# A nanobody against Immunity protein 8 from Pleionea

The binder covered a mostly helical surface of its target, Immunity protein 8 of a polymorphic toxin system from Pleionea. On this surface, tyrosine, isoleucine and valine side chains lay among glutamates and lysines. The binder was a 117-residue nanobody (VHH), numbered here sequentially along its chain rather than by an antibody scheme.

Target sequence: MNDLSLGCADSYPVHDVYTFSDDIERIRVCDHDFEPAIDVHEPAKDGWHGFCLMYHCNLEWCDTEFKIEDLDELIVLLETGAEKAQPSYFDRENCYSLIVFLKEAKSKNRSVSVLKE

Starting nanobody: QVQLQESGGGLVQPGGSLRLSCAASGSVSSISSNGWYRQAPGKQRELVAAIFPGDFTYYADSVKGRFTISRDNAKNTVYLQMNSLKPEDTAVYYCTADVLDEGKDYWGQGTQVTVSS

Predicted structure:
Amino acid sequence: MNDLSLGCADSYPVHDVYTFSDDIERIRVCDHDFEPAIDVHEPAKDGWHGFCLMYHCNLEWCDTEFKIEDLDELIVLLETGAEKAQPSYFDRENCYSLIVFLKEAKSKNRSVSVLKE
Amino acid sequence: QVQLQESGGGLVQPGGSLRLSCAASGSVSSISSNGWYRQAPGKQRELVAAIFPGDFTYYADSVKGRFTISRDNAKNTVYLQMNSLKPEDTAVYYCTADVLDEGKDYWGQGTQVTVSS
Repeated sequence: MNDLSLGCADSYPVHDVYTFSDDIERIRVCDHDFEPAIDVHEPAKDGWHGFCLMYHCNLEWCDTEFKIEDLDELIVLLETGAEKAQPSYFDRENCYSLIVFLKEAKSKNRSVSVLKE
Repeated sequence: QVQLQESGGGLVQPGGSLRLSCAASGSVSSISSNGWYRQAPGKQRELVAAIFPGDFTYYADSVKGRFTISRDNAKNTVYLQMNSLKPEDTAVYYCTADVLDEGKDYWGQGTQVTVSS
């Protein structure tokens, strides 16, 4: 099992850490690597859907792995968000590393789960 | 819609070089990132290289230092320069393009690279 920890993922307890896992590999990213790319997106009139519903509204985040239902959707959210994200602390290169992890998993037909630590 | 056409594959001896090209047509201004995947017979497809906005690049460990991805936006063409080729690089190589506005990726039909004495 290959583990990759990026940037501020080792900055406990200052930053939230997310672990994305498939059956074989995992990548740990922190809030600065990931959240600005998701946060640029706005909810639909009837609320959040898809990955953003899980991200913004999940009452049971802690200690529970959630399967990502649509990797294509998440990849697109991250790519579009990485181009639009404005905070200077956003680590765009680490976000692209997460996107690569997701693309690799997709190309091998592997499911990916996410855990907020 | 985007259409992708690979070219530049062929037979080469170990240690040789090839340059693959991927010409894009259609709605090419919508392309955000490009990639190259390969698939050898009986193997799973793998991501070999990717290029993101701002010219951030990714390479698989197996090709780092030997392969270079680049793109020429004036020609709407993505390249993969492959140096120091090994028999293990034998595969069909596919180029891809991610299109932001459609939330889709597009794939070429592939070009064969064979590295053999």

All structures were computer models, and all binding outcomes were predictions drawn from them, not measurements. Each mutant was built on and compared with the baseline, the best design up to that point.

## Y58H

Tyr58, in the binder's CDR2, rested against the target's Val100. In the model, swapping it for histidine appeared to leave binding no better or worse, and the baseline stayed. His58 still touched that valine, and the binder's Gln44 gained a hydrogen bond to the target's Arg110. A smaller aromatic ring seemed able to do the same job.

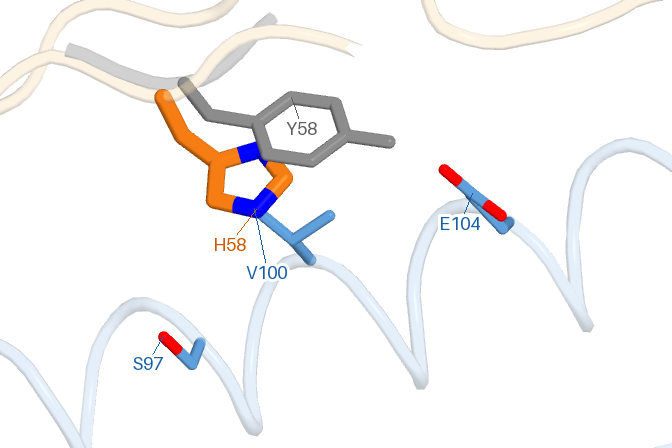
Y58H near the target's Ser97, Val100 and Glu104, with the old side chain gray, the new one orange and target residues blue. Here and below, any dashes link polar atoms that lie close in one sampled model; the description keeps to bonds found in a majority of the models.

## D105E

Asp105, in the binder's CDR3, formed a salt bridge with the target's Lys106. The swap to glutamate was predicted to stabilize the complex, and this mutant became the baseline. Glu105 paired with the target's Lys103 as well as Lys106. Its extra methylene probably gave the carboxylate the reach to serve both.

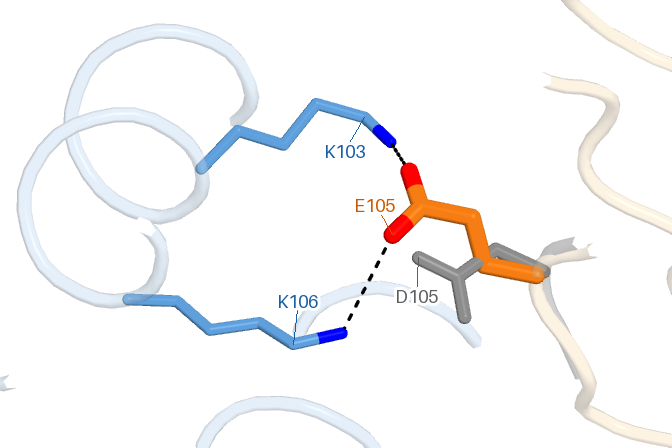
D105E beside the target's Lys103 and Lys106.

## E102D

The binder's Glu102, also in CDR3, had no lasting contact with the target. Shortening it to aspartate was computed to be neutral for affinity and was not kept. Asp102 had no steady partner either, so a swap that preserved the charge had little to alter.

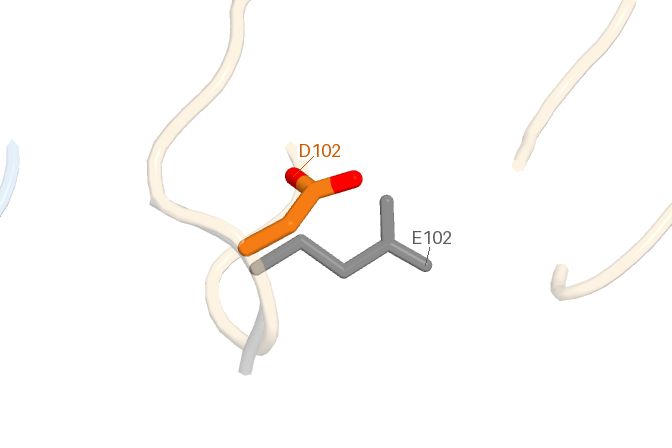
E102D, with no target residue near enough to draw.

## F52V

Phe52, in the binder's CDR2, lay on a hydrophobic patch formed by the target's Tyr96, Ile99 and Val100. With valine there, predicted binding deteriorated sharply against the baseline. The mutant could not be placed reliably on the target, so its contacts were unknown. Valine was probably too small to cover the patch.

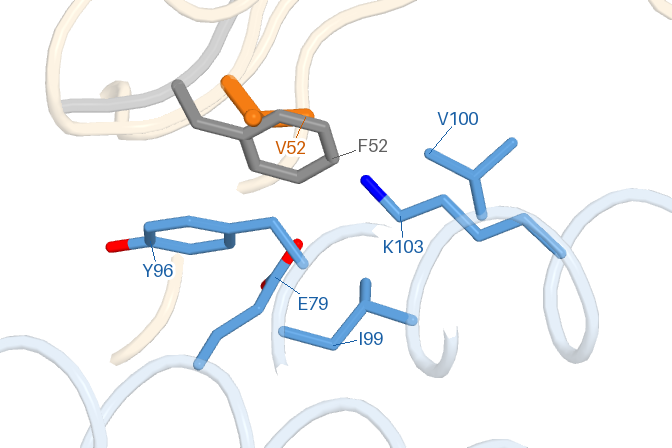
F52V by the target's Tyr96, Ile99 and Val100.

## F52T

The same binder phenylalanine, facing the same patch, was swapped for threonine. The computed verdict was a severe impairment, and no dependable docking emerged. Threonine is about the size of valine and would also bring a hydroxyl to a largely nonpolar surface.

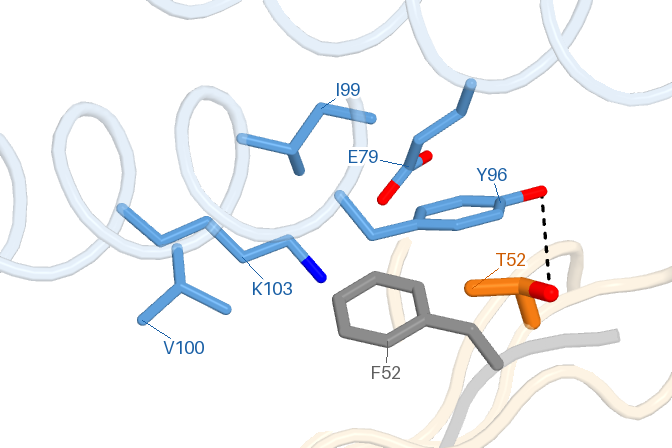
F52T with the target's Tyr96, Ile99 and Val100.

## F52I

Isoleucine was next to replace the binder's Phe52 over the target's Tyr96, Ile99 and Val100. The predicted consequence was greatly weakened binding, again with an uncertain placement. Since isoleucine is strongly hydrophobic, the patch seemed to call for the breadth and flat shape of the ring as well.

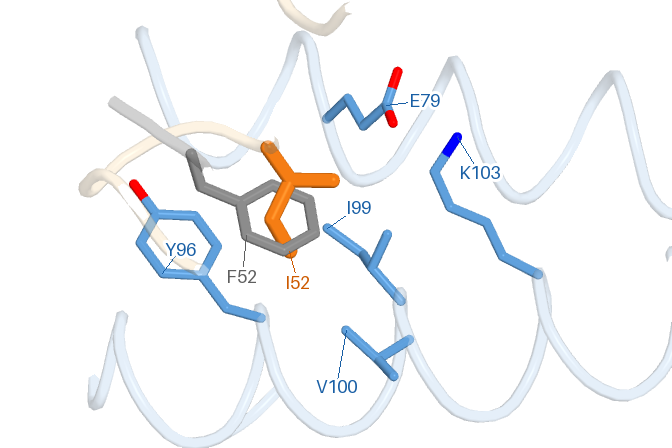
F52I facing the target's Tyr96, Ile99 and Val100.

## L100F

Leu100, in the binder's CDR3, touched the target's Glu79 and Thr80. In the model, a swap to phenylalanine made the nanobody a worse binder, so leucine stayed. Phe100 kept the contact with Thr80 but lost Glu79. The larger, stiffer ring may have fitted less well against this helix.

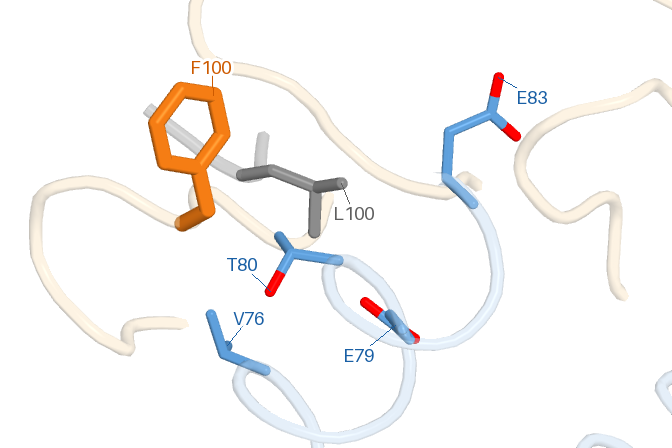
L100F near the target's Val76, Glu79, Thr80 and Glu83.

## D98E

The binder's Asp98, in CDR3, made a salt bridge with the target's Lys103 while pressing against the like-charged Glu79. Lengthening it to glutamate was predicted to destabilize the complex, and the swap was dropped.

Glu98 kept the salt bridge and remained near Glu79's charge, though no longer nestled against it. The binder's Leu100 picked up the target's Val76, but its Ser33 lost a hydrogen bond to Glu79 and its Glu105 lost Lys106. The longer acid apparently disturbed its neighbors without relieving the repulsion.

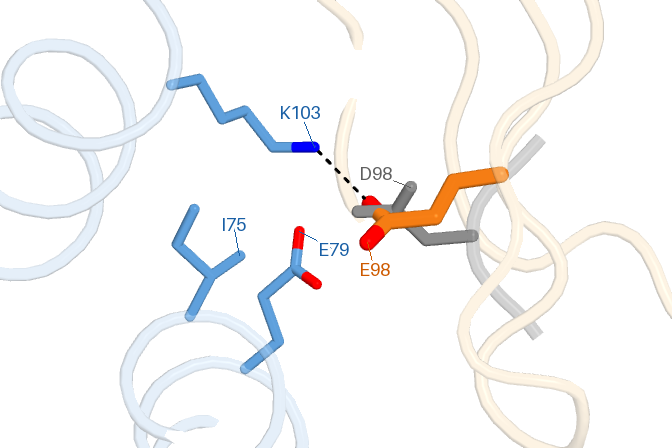
D98E with the target's Ile75, Glu79 and Lys103.

## S33R and D98E

This mutant combined glutamate at binder position 98 with arginine in place of CDR1's Ser33. The serine had hydrogen-bonded to the target's Glu79, and Asp98 had sat between Glu79 and Lys103. The pair was computed to reduce affinity heavily and was discarded.

No trustworthy arrangement of the complex was found. The drop exceeded that of D98E alone, suggesting that arginine added harm in this setting, perhaps through crowding.

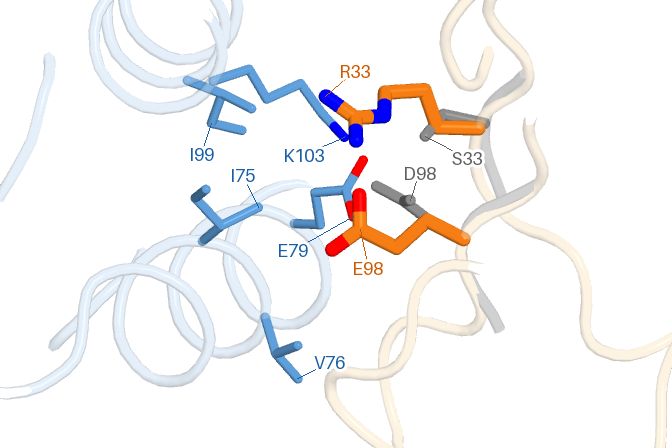
S33R and D98E laid onto the earlier design's pose, near the target's Val76, Glu79 and Lys103.

## S33H and D98R

Here the binder's Ser33, the hydrogen-bond partner of the target's Glu79, became histidine, and Asp98, the partner of the target's Lys103, became arginine. Predicted binding fell far below the baseline.

His33 touched Glu79 without hydrogen-bonding to it. Arg98 formed a salt bridge with Glu79 but put a positive charge near Lys103. The binder's Leu100 gained the target's Glu83, while its Tyr37 lost Ser107 and its Glu105 lost Lys106. Reversing the charge seemed to trade one repulsion for another, although neither swap could be blamed alone.

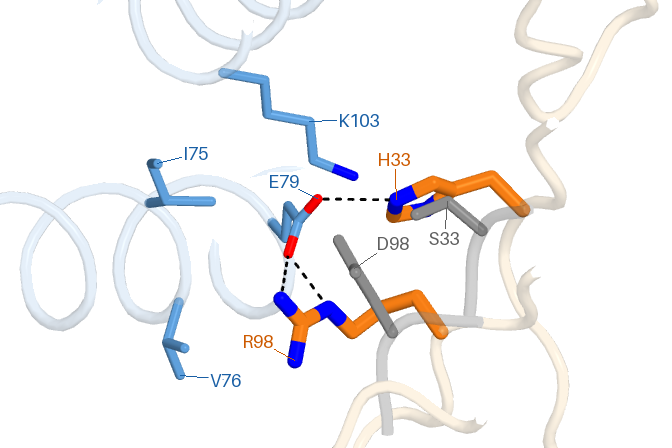
S33H and D98R near the target's Val76, Glu79 and Lys103.

## F52Y and D98N

The binder's Phe52, on the hydrophobic patch, became tyrosine, while Asp98, beside the target's Glu79 and Lys103, became asparagine. The modelled verdict was a large impairment, with no reliable binding position. The added hydroxyl may have suited the patch poorly, or the amide may have failed to make up for the lost salt bridge. Neither swap was tested separately.

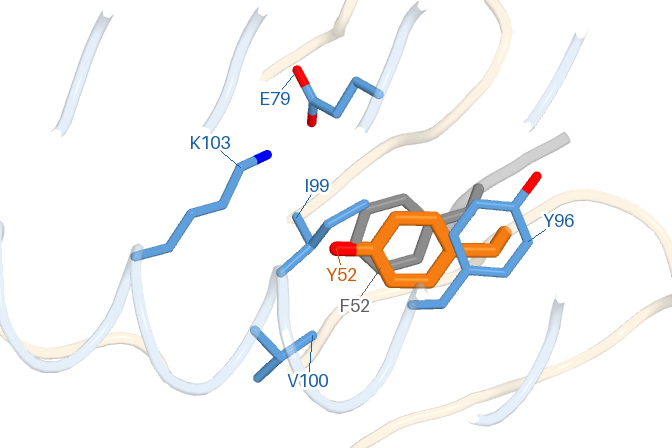
F52Y by the target's Tyr96, Ile99 and Val100.

## F52P

Proline replaced the binder's Phe52, which had covered the target's Tyr96, Ile99 and Val100. Much weaker binding was the predicted consequence, and the baseline stood. The model could not settle on a placement. Proline removed the aromatic surface and, directly before the binder's Pro53, may also have distorted CDR2.

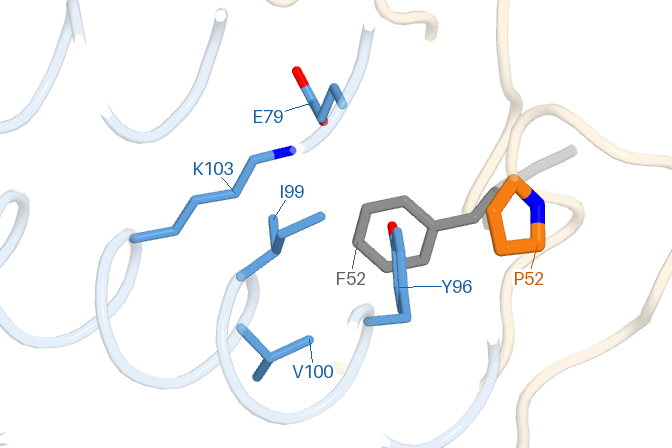
F52P opposite the target's Tyr96, Ile99 and Val100.

## S33N

The binder's Ser33, hydrogen-bonded to the target's Glu79, was swapped for asparagine. In the model the mutant appeared to bind about as well as the baseline, and serine was retained. Asn33 also hydrogen-bonded to Glu79, which suggested that either small polar donor would serve.

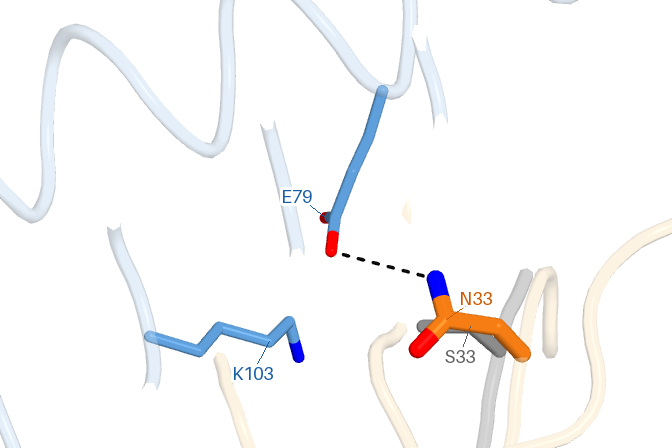
S33N with the target's Glu79 and Lys103.

## F56Y and L100V

Phe56, in the binder's CDR2, lay against the target's Glu93 and Tyr96, and Leu100 lay against Glu79 and Thr80. Swapping them for tyrosine and valine was predicted to stabilize the complex, and both entered the baseline.

Tyr56 touched the target's Arg92 and Tyr96, and the binder's new Val100 touched Val76 and Thr80. The binder's Ser32 gained a hydrogen bond to Glu79, and its Leu47 gained contact with the target's Val100 and Lys103. Its Pro53 lost side-chain packing with Tyr96, and its Tyr58 lost a hydrogen bond to Glu104. Tyrosine may have suited the polar rim of the patch, and compact valine may have sat better on the helix, but their contributions could not be separated.

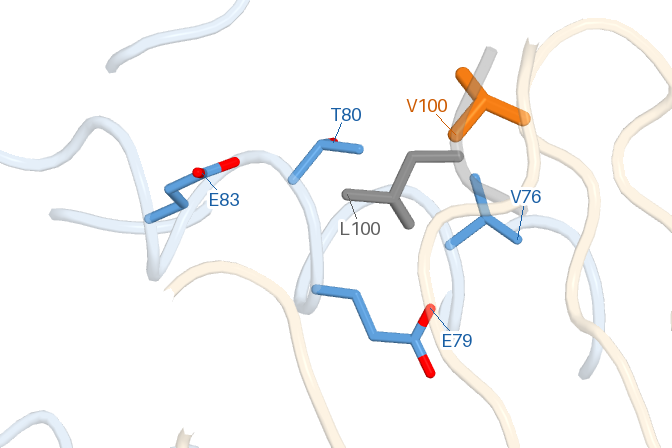
L100V near the target's Val76, Glu79, Thr80 and Glu83.

## Y58L

The binder's Tyr58, still resting on the target's Val100, was swapped for leucine. This was computed to be strongly affinity-reducing and was not kept.

Leu58 touched both Tyr96 and Val100 of the target. However, the binder's Ser32 lost its hydrogen bond to Glu79, and its Pro53 lost both contact with Glu79 and a backbone hydrogen bond to Tyr96. Given that histidine had been tolerated earlier, a flat ring with a polar group may have helped seat the neighboring loops.

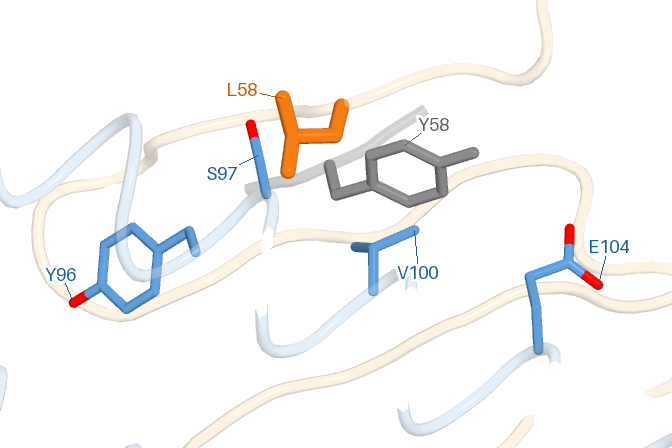
Y58L with the target's Tyr96, Ser97, Val100 and Glu104.

## D98F

The binder's Asp98, paired with the target's Lys103 but close to the charge of Glu79, was swapped for phenylalanine. Predicted binding improved over the baseline, and the swap was kept.

The nanobody shifted on the target, with Phe98 lying across Val76, Glu79 and Thr80. The binder's Ser32 exchanged its hydrogen bond to Glu79 for contact with Glu83, and its Leu47 left the target's Val100 and Lys103. In the framework, Gln44 hydrogen-bonded to the backbone of the target's Lys108, and the backbone of Arg45 bonded to Ser107. Removing the repulsion and adding nonpolar contact probably outweighed the lost salt bridge.

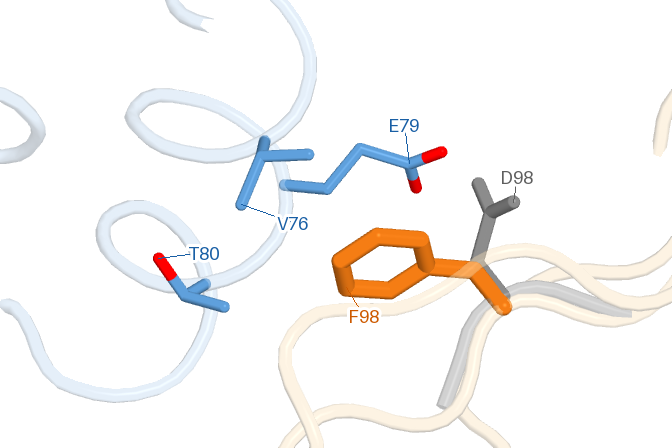
D98F near the target's Val76, Glu79 and Thr80, with the old binder laid onto the new pose.

## The resulting design

The best design overall carried F56Y, D98F, L100V and D105E. It was predicted to bind far better than the starting nanobody, and its interface was modelled with confidence.

Final nanobody: QVQLQESGGGLVQPGGSLRLSCAASGSVSSISSNGWYRQAPGKQRELVAAIFPGDYTYYADSVKGRFTISRDNAKNTVYLQMNSLKPEDTAVYYCTAFVVDEGKEYWGQGTQVTVSS

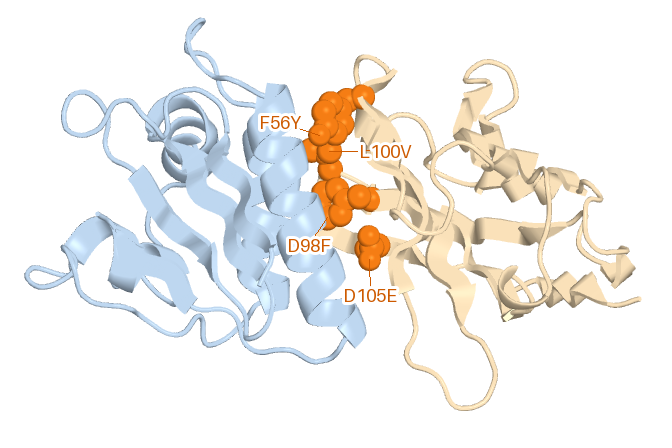
The final complex, with the target pale blue, the binder pale orange and the side chains that differ from the start as orange spheres.

## What the predictions favored on this target

The predictions favored phenylalanine at binder position 52, over the target's Tyr96, Ile99 and Val100. Valine, threonine, isoleucine and proline were all computed to be very costly there. Rings with polar groups suited the edges of this patch. In the final model, the binder's Tyr56 lay against Glu93 and Tyr96 and hydrogen-bonded to Ser97, while its Tyr58 covered the target's Val100 and hydrogen-bonded to Glu104. Histidine was tolerated at 58, whereas leucine was a swap to avoid.

Along the target's helix from Val76 to Glu83, the models preferred phenylalanine at binder position 98, where either charge met a like-charged neighbor in Glu79 or Lys103. They favored an aliphatic residue over phenylalanine at binder position 100, and accepted serine or asparagine at 33 as a donor to Glu79. Bulkier residues at 33 appeared only in double mutants, which fared poorly.

At binder position 105, glutamate was favored over aspartate. It still paired with the target's Lys103 in the final model, although it no longer bridged to Lys106 and lay near the like charge of Glu79. The framework's Tyr37, Gln44, Arg45 and Leu47 completed the predicted interface along the target's Glu104, Ser107 and Lys108, but were never varied.